# Substitutions in a minibinder against a Halomonas MarR regulator

The target was a MarR family transcriptional regulator from Halomonas: MSHDLTSHQWELLAGVLQHGGVLAAPFGHLGVDSLLAGVLSDIDALEERGLIAVERSGDGDEPARLTLTEAGYAALGMA

The starting minibinder was: DKLILEIMREIYRVFLEIYRAVERALKRAGLSEEEIDRILNILMEIMREIMKEIYKELKRAFEGEEEEEENN

Computed backbone of the complex, before any changes:
Amino acid sequence: MSHDLTSHQWELLAGVLQHGGVLAAPFGHLGVDSLLAGVLSDIDALEERGLIAVERSGDGDEPARLTLTEAGYAALGMA
Amino acid sequence: DKLILEIMREIYRVFLEIYRAVERALKRAGLSEEEIDRILNILMEIMREIMKEIYKELKRAFEGEEEEEENN
Repeated sequence: MSHDLTSHQWELLAGVLQHGGVLAAPFGHLGVDSLLAGVLSDIDALEERGLIAVERSGDGDEPARLTLTEAGYAALGMA
Repeated sequence: DKLILEIMREIYRVFLEIYRAVERALKRAGLSEEEIDRILNILMEIMREIMKEIYKELKRAFEGEEEEEENN
């Protein structure tokens, strides 16, 4: 269902927590074989579900900073 | 609360290292991407349940220690 995350999406969400609930670009360290398009898709999926808030650069529209929401913390078991 | 979050963050750090090691081992074993995703999602579910219990216990423990008339 749409609330089920892929393994990579869960890894990304947990990665934001690992960095203190705020994760700034670049996101390449989220996996050795991560493709930028795949990471951006995962970010969109997490944002769509309300699990992260995405701050974008004013110039590029690219995600610059990811912040866990209350729902994101809850999804990781901290509610 | 900040201390609890730091503890949880470190525990998740260890779980993510295990998670990635399991993924690599499954790829070496020749499992399909679909099978790997399924197994890793189960692992993540187990991890979340464990973390939920740890969080509850830490919150209970710290809440009991900090019960000193804080109204806000």

All structures and binding outcomes here are computed predictions, not measurements.

1. The first mutant changed the binder's Arg13 to Val and Leu40 to Met. In the starting design, the initial template, these residues rested against target Gln18 and Ser7, respectively. The predicted effect was negative. The model could not place this mutant reliably, so contacts offered no explanation.

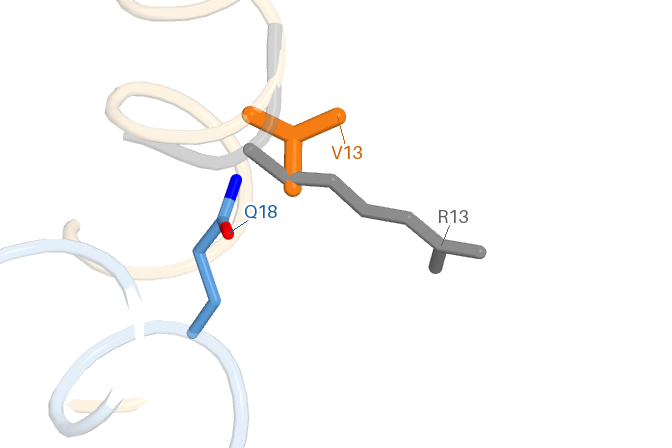
Arg13 to Val near target Gln18, with the old side chain gray, the new one orange and target residues blue. In every panel, a dashed line is a polar contact in that particular model; a bond that most other predictions lack is treated as absent in the text.

2. Leu5 to Ser, Tyr19 to Gln and Leu40 to Lys came together. Leu5 had touched target Tyr73 and Met78, Leu40 target Ser7, and Tyr19 target Ser7 and Glu11, with a hydrogen bond to the serine's backbone. By the model, this mutant was less likely to bind. Its position was uncertain, but replacing three largely hydrophobic side chains with polar ones may have cost packing.

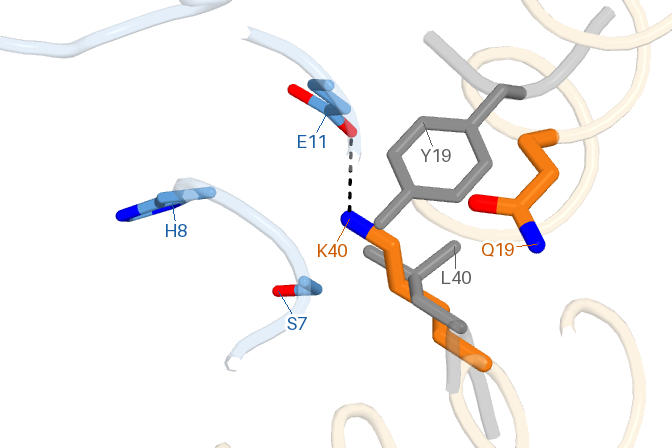
Tyr19 to Gln and Leu40 to Lys, with target Ser7, His8 and Glu11.

3. Tyr12 to His, Arg13 to Thr and Leu16 to Ile altered the first helix. Tyr12 had met target Ala14, Leu17 and Leu76, hydrogen-bonding to the Leu76 backbone. Arg13 and Leu16 shared target Gln18, and Leu16 also reached target Glu11 and Ala14. The predicted loss was large. No dependable arrangement emerged, perhaps because the replacements fitted this partly hydrophobic surface poorly.

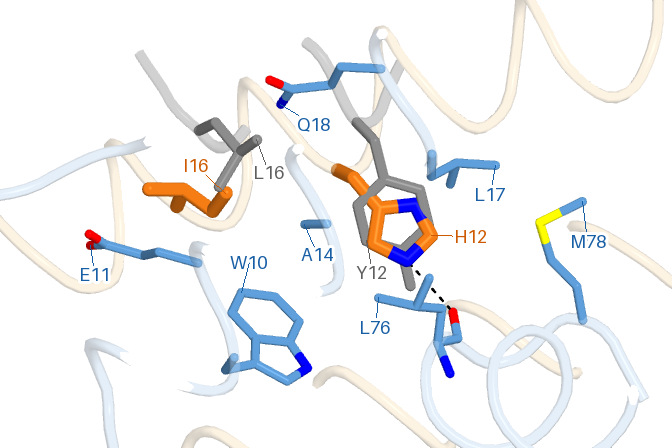
Tyr12 to His and Leu16 to Ile, with target residues including Ala14, Leu17 and Leu76.

4. On the second helix, this mutant changed Arg48 to Leu and Lys52 to Arg. Arg48 had lain against target Trp10 and Leu76 and hydrogen-bonded to the target's Ala75 backbone, while Lys52 touched target Gly77. The modelled interaction got stronger, and this became the template. Both replacements kept their packing partners, though the Ala75 bond disappeared. Tyr12 and Leu16 gained contact with target Trp10, and Tyr19 added a hydrogen bond to target Ser7 as Asp37 and Leu40 lost their hold on it. Leucine plausibly suited its nonpolar neighbours better than arginine had, but neither substitution was tested alone.

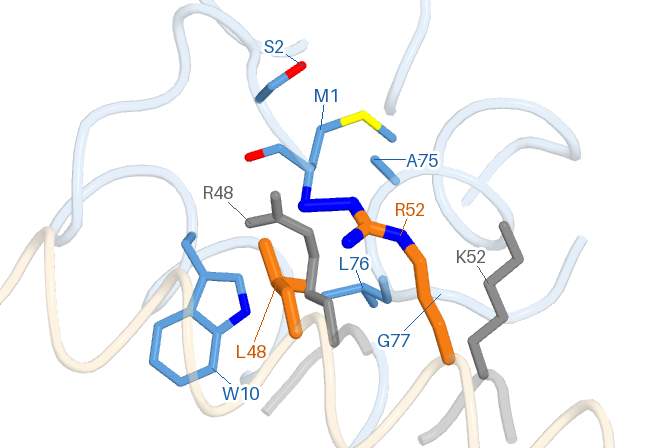
Arg48 to Leu and Lys52 to Arg, with target residues including Trp10, Ala75, Leu76 and Gly77.

5. Next came Tyr19 to Ile, Arg20 to Val and Glu23 to Thr. Tyr19 had contacted target Ser7, Trp10 and Glu11. That glutamate formed a salt bridge with binder Arg20 and sat near the like charge of binder Glu23. Predicted binding fell sharply, leaving no trustworthy pose. Losing the tyrosine and the salt bridge probably outweighed any relief from repulsion.

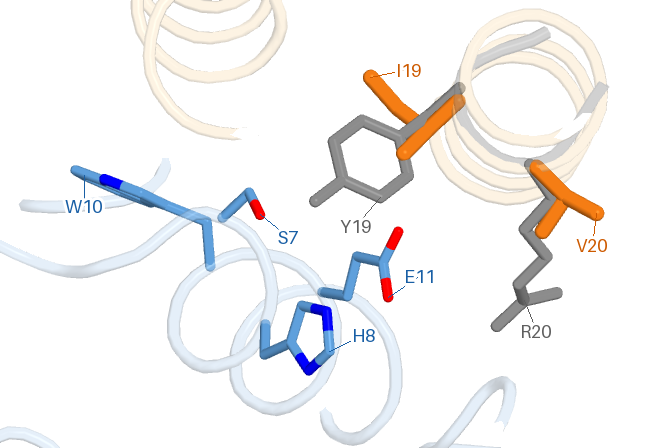
Tyr19 to Ile and Arg20 to Val, with target Ser7, His8, Trp10 and Glu11.

6. This mutant combined Lys27 to Trp, Leu40 to Phe and Arg52 to Pro. Lys27 had no lasting partner, Leu40 grazed target Ser7, and Arg52 met target Gly77. The result was a predicted loss. Those contacts stayed similar and Arg20 reached target Val32, but Leu16 left target Trp10, and Asp37 and Asn41 lost hydrogen bonds to target His8 and Ser7. Proline may have distorted the second helix.

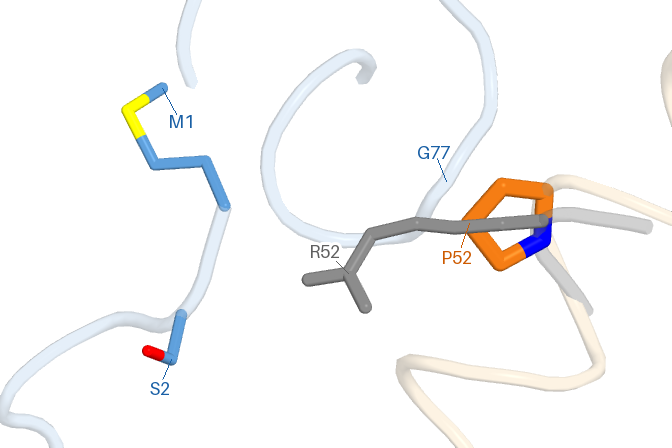
Arg52 to Pro, with target Met1, Ser2 and Gly77.

7. Tyr19 to Ala, Met47 to Leu and Leu48 to Tyr each replaced a neighbour of target Trp10. Tyr19 had also hydrogen-bonded to target Ser7, and Leu48 touched target Leu76. The modelled interaction got much weaker. With no reliable pose, one can only guess that removing one ring and adding another spoiled the fit around the tryptophan.

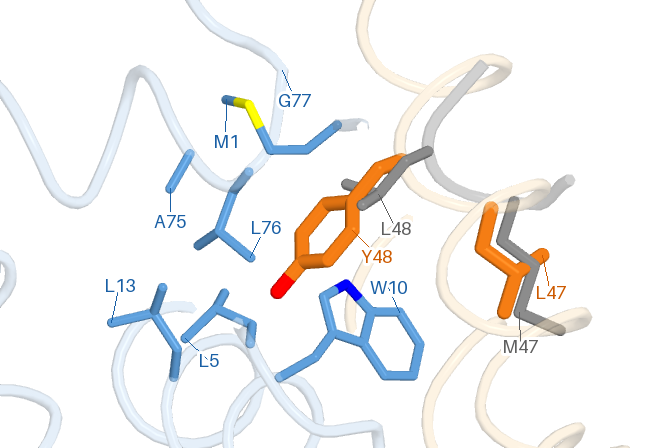
Leu48 to Tyr and Met47 to Leu, laid onto the template's pose, with target residues including Trp10 and Leu76.

8. Leu5 to Met was paired with Glu65 to Leu. In the template, Leu5 touched target Tyr73, while Glu65 made no consistent contact. The predicted effect was neutral, and the template stayed. Met5 kept target Tyr73 and added target Met78, suggesting that either hydrophobic side chain could serve.

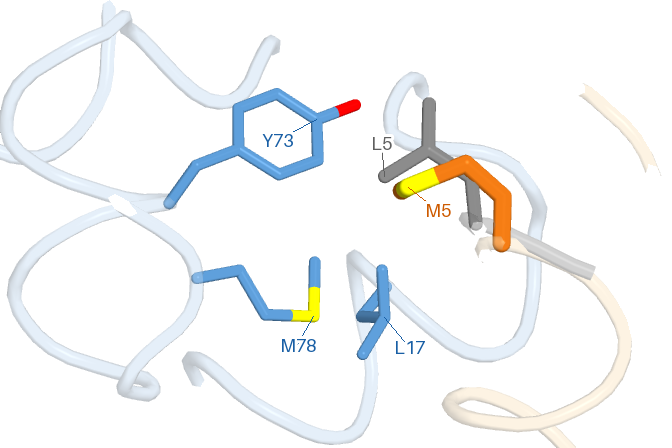
Leu5 to Met, with target Leu17, Tyr73 and Met78.

9. Asp37 to Tyr and Arg52 to Ile followed. Asp37 had hydrogen-bonded to target His8, and Arg52 leaned on target Gly77. The model rated this mutant far less likely to bind and could not settle its position. Losing the aspartate's bond or putting a beta-branched residue in the helix could have contributed.

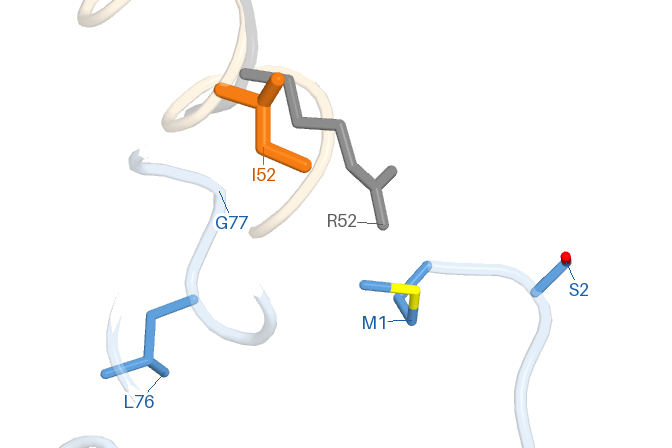
Arg52 to Ile, laid onto the template's pose, with target Met1, Ser2, Leu76 and Gly77.

10. This mutant changed Tyr12 to Leu and Leu16 to Asn. Both originals had covered target Trp10 and Ala14, with Tyr12 extending to target Leu17 and Leu76, and Leu16 to target Glu11. The predicted effect was strongly negative. No convincing complex formed, possibly because leucine could not reproduce tyrosine's hydrogen bond and asparagine was too polar for this patch.

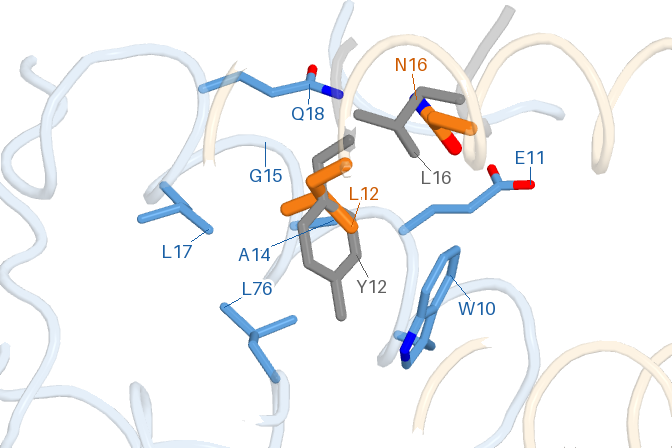
Tyr12 to Leu and Leu16 to Asn, with target residues including Trp10, Ala14 and Leu76.

11. Asn41 to Tyr came with Met51 to Ala. Asn41 had hydrogen-bonded to the backbone of target Ser7, while Met51 brushed target Leu76 and Gly77. A predicted gain made this the template. Tyr41 only skimmed target Leu5 and Ser7, and Ala51 remained as marginal as the methionine, so the contacts did not explain the improvement.

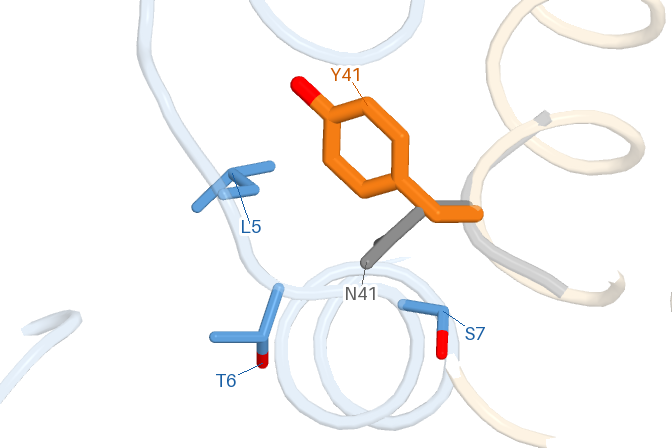
Asn41 to Tyr, with target Leu5, Thr6 and Ser7.

12. Tyr19 to Val and Tyr55 to Ile replaced two rings. Tyr19 had engaged target Ser7, Trp10 and Glu11, and Tyr55 target Met78 and Ala79. The modelled interaction weakened greatly. Val19 retained only target Glu11, and Ile55 met target Gly77 and Met78. Arg20 lost its salt bridge, although Arg9 gained a hydrogen bond to the target's Gln18 backbone. Valine's short reach and missing hydroxyl were likely contributors, consistent with earlier mutants lacking Tyr19.

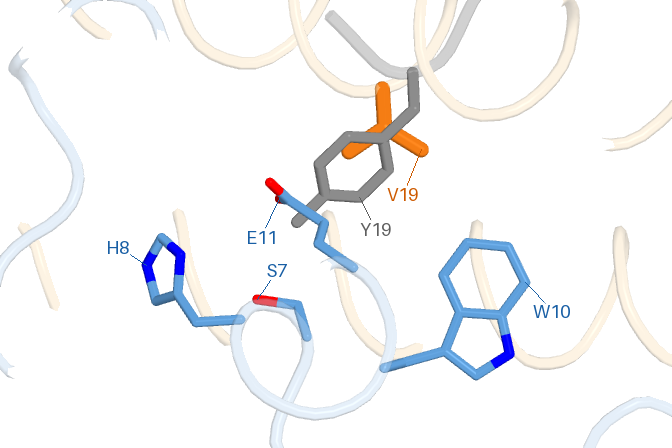
Tyr19 to Val, with target Ser7, His8, Trp10 and Glu11.

13. Arg20 to Tyr was combined with Leu48 to Gln. Arg20 had formed a salt bridge with target Glu11 and a hydrogen bond to the target's Leu30 backbone, while Leu48 sat against target Trp10 and Leu76. Binding became less likely, by the model. Tyr20 lay against target Glu11 and hydrogen-bonded to it, and binder Glu23 was no longer near that charge. Gln48 traded contact with target Leu76 for a bond to the target's Ala75 backbone, perhaps a poor exchange for hydrophobic packing.

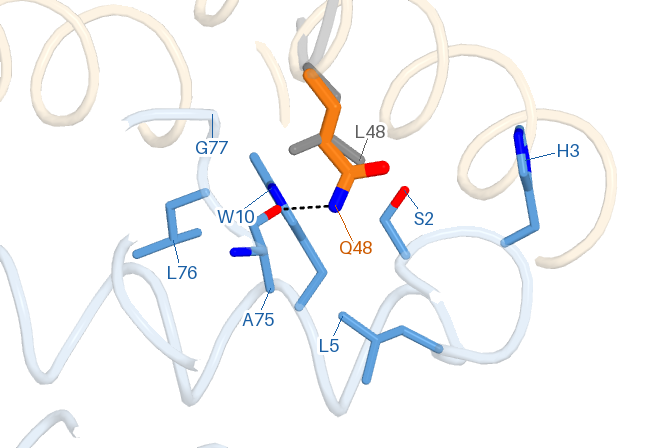
Leu48 to Gln, with target residues including Trp10, Ala75 and Leu76.

14. Arg20 to Tyr appeared again, with Ile11 to Val and Glu45 to Lys. Of the original residues, only Arg20 had regular partners, target Glu11 and Leu30. The predicted effect was positive, and all three substitutions entered the template. Tyr20 again packed and hydrogen-bonded with target Glu11, and Glu23 was again clear of that charge. Arg9 and Tyr41 gained hydrogen bonds to target Gln18 and Asp4, respectively, Met44 reached target Leu5, and Arg13 left target Gln18. This pointed to Gln48 as the previous mutant's likely liability, without showing that Tyr20 alone produced the gain.

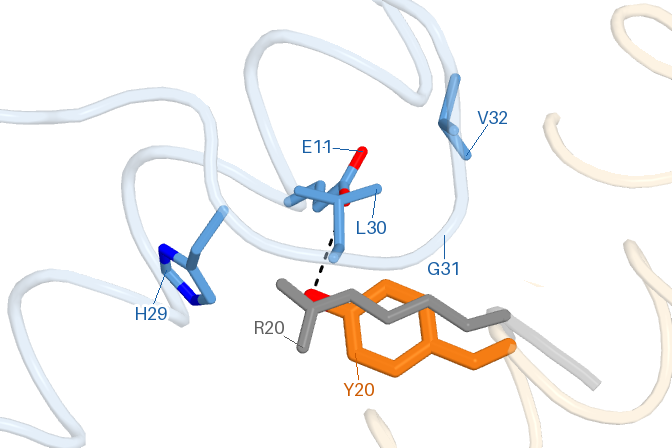
Arg20 to Tyr, with target residues including Glu11, Leu30 and Val32.

15. Tyr19 to Phe and Tyr20 to Gly replaced residues that had hydrogen-bonded to target Ser7 and Glu11, respectively. The model predicted a loss. Phe19 preserved the ring's packing without its bonds, and Gly20 had no stable contact. Leu16 and Leu48 lost target Trp10, Glu23 again approached target Glu11, and Arg13 regained target Gln18. The missing hydroxyls may have mattered, as may glycine's tendency to loosen helices.

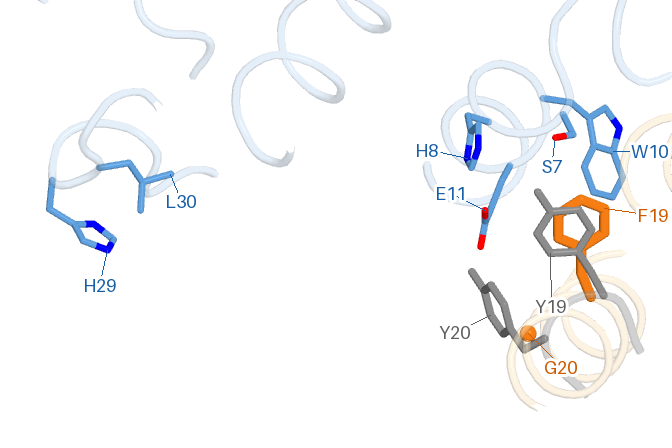
Tyr19 to Phe and Tyr20 to Gly, with target residues including Ser7, Trp10 and Glu11.

16. Ala61 to Ile and Glu67 to Gly changed two residues with no persistent target contact. Predicted binding was essentially unchanged, and neither substitution was kept. The replacements also stayed off the interface, which probably explained the result.

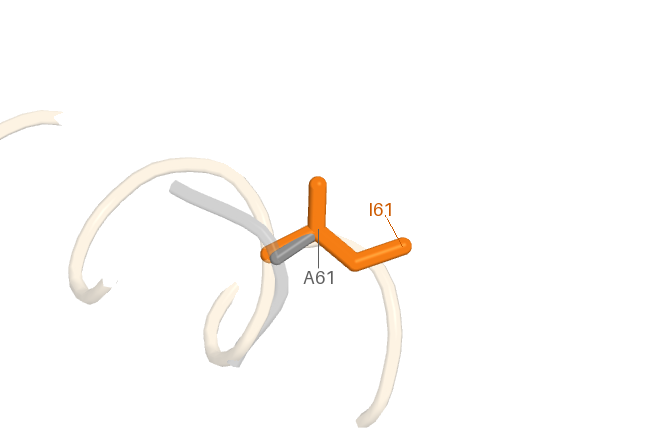
Ala61 to Ile, with no target residue close enough to be drawn.

The best design was mutant 14, which by the model was far more likely to bind than the start. It carried Ile11 to Val, Arg20 to Tyr, Asn41 to Tyr, Glu45 to Lys, Arg48 to Leu, Met51 to Ala and Lys52 to Arg, and its interface was predicted with confidence.

Its sequence was: DKLILEIMREVYRVFLEIYYAVERALKRAGLSEEEIDRILYILMKIMLEIAREIYKELKRAFEGEEEEEENN

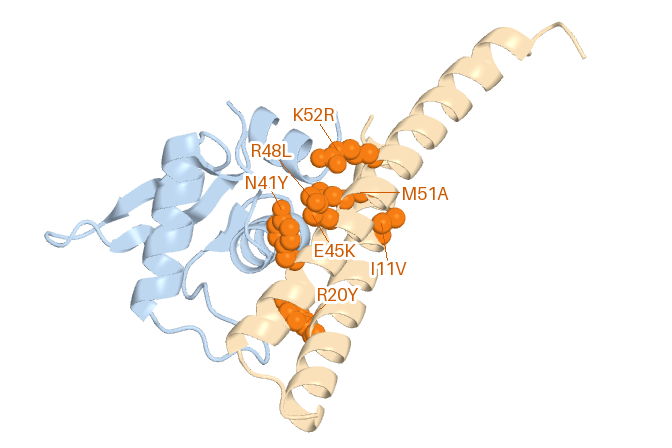
The final complex, with the target pale blue, the binder pale orange and side chains that differ from the start as orange spheres.

Against this target, the predictions favored a hydrophobic cradle around target Trp10, built from binder Tyr12, Phe15, Leu16, Tyr19, Met44, Met47 and Leu48. Tyrosine suited positions 12 and 19, apparently because each combined ring packing with hydrogen bonding, to the target's Leu76 backbone and to target Ser7, respectively. Leucine was favored at 16 and 48. Every mutant that replaced Tyr12, Leu16 or Tyr19 fared worse in the model, though always alongside other substitutions.

Around that core, the favored design offered hydrogen-bonding side chains at 20, 37 and 41 to target Glu11, His8 and Asp4. Binder Leu5, Met8 and Tyr55 covered the target's Tyr73, Met78 and Ala79 patch, with methionine tolerated at 5, and Arg52 lay against target Gly77. With the same caution about combined substitutions, the predictions argued against shrinking the core tyrosines, placing polar side chains at 16 or 48, and introducing proline or glycine where the helices meet the target.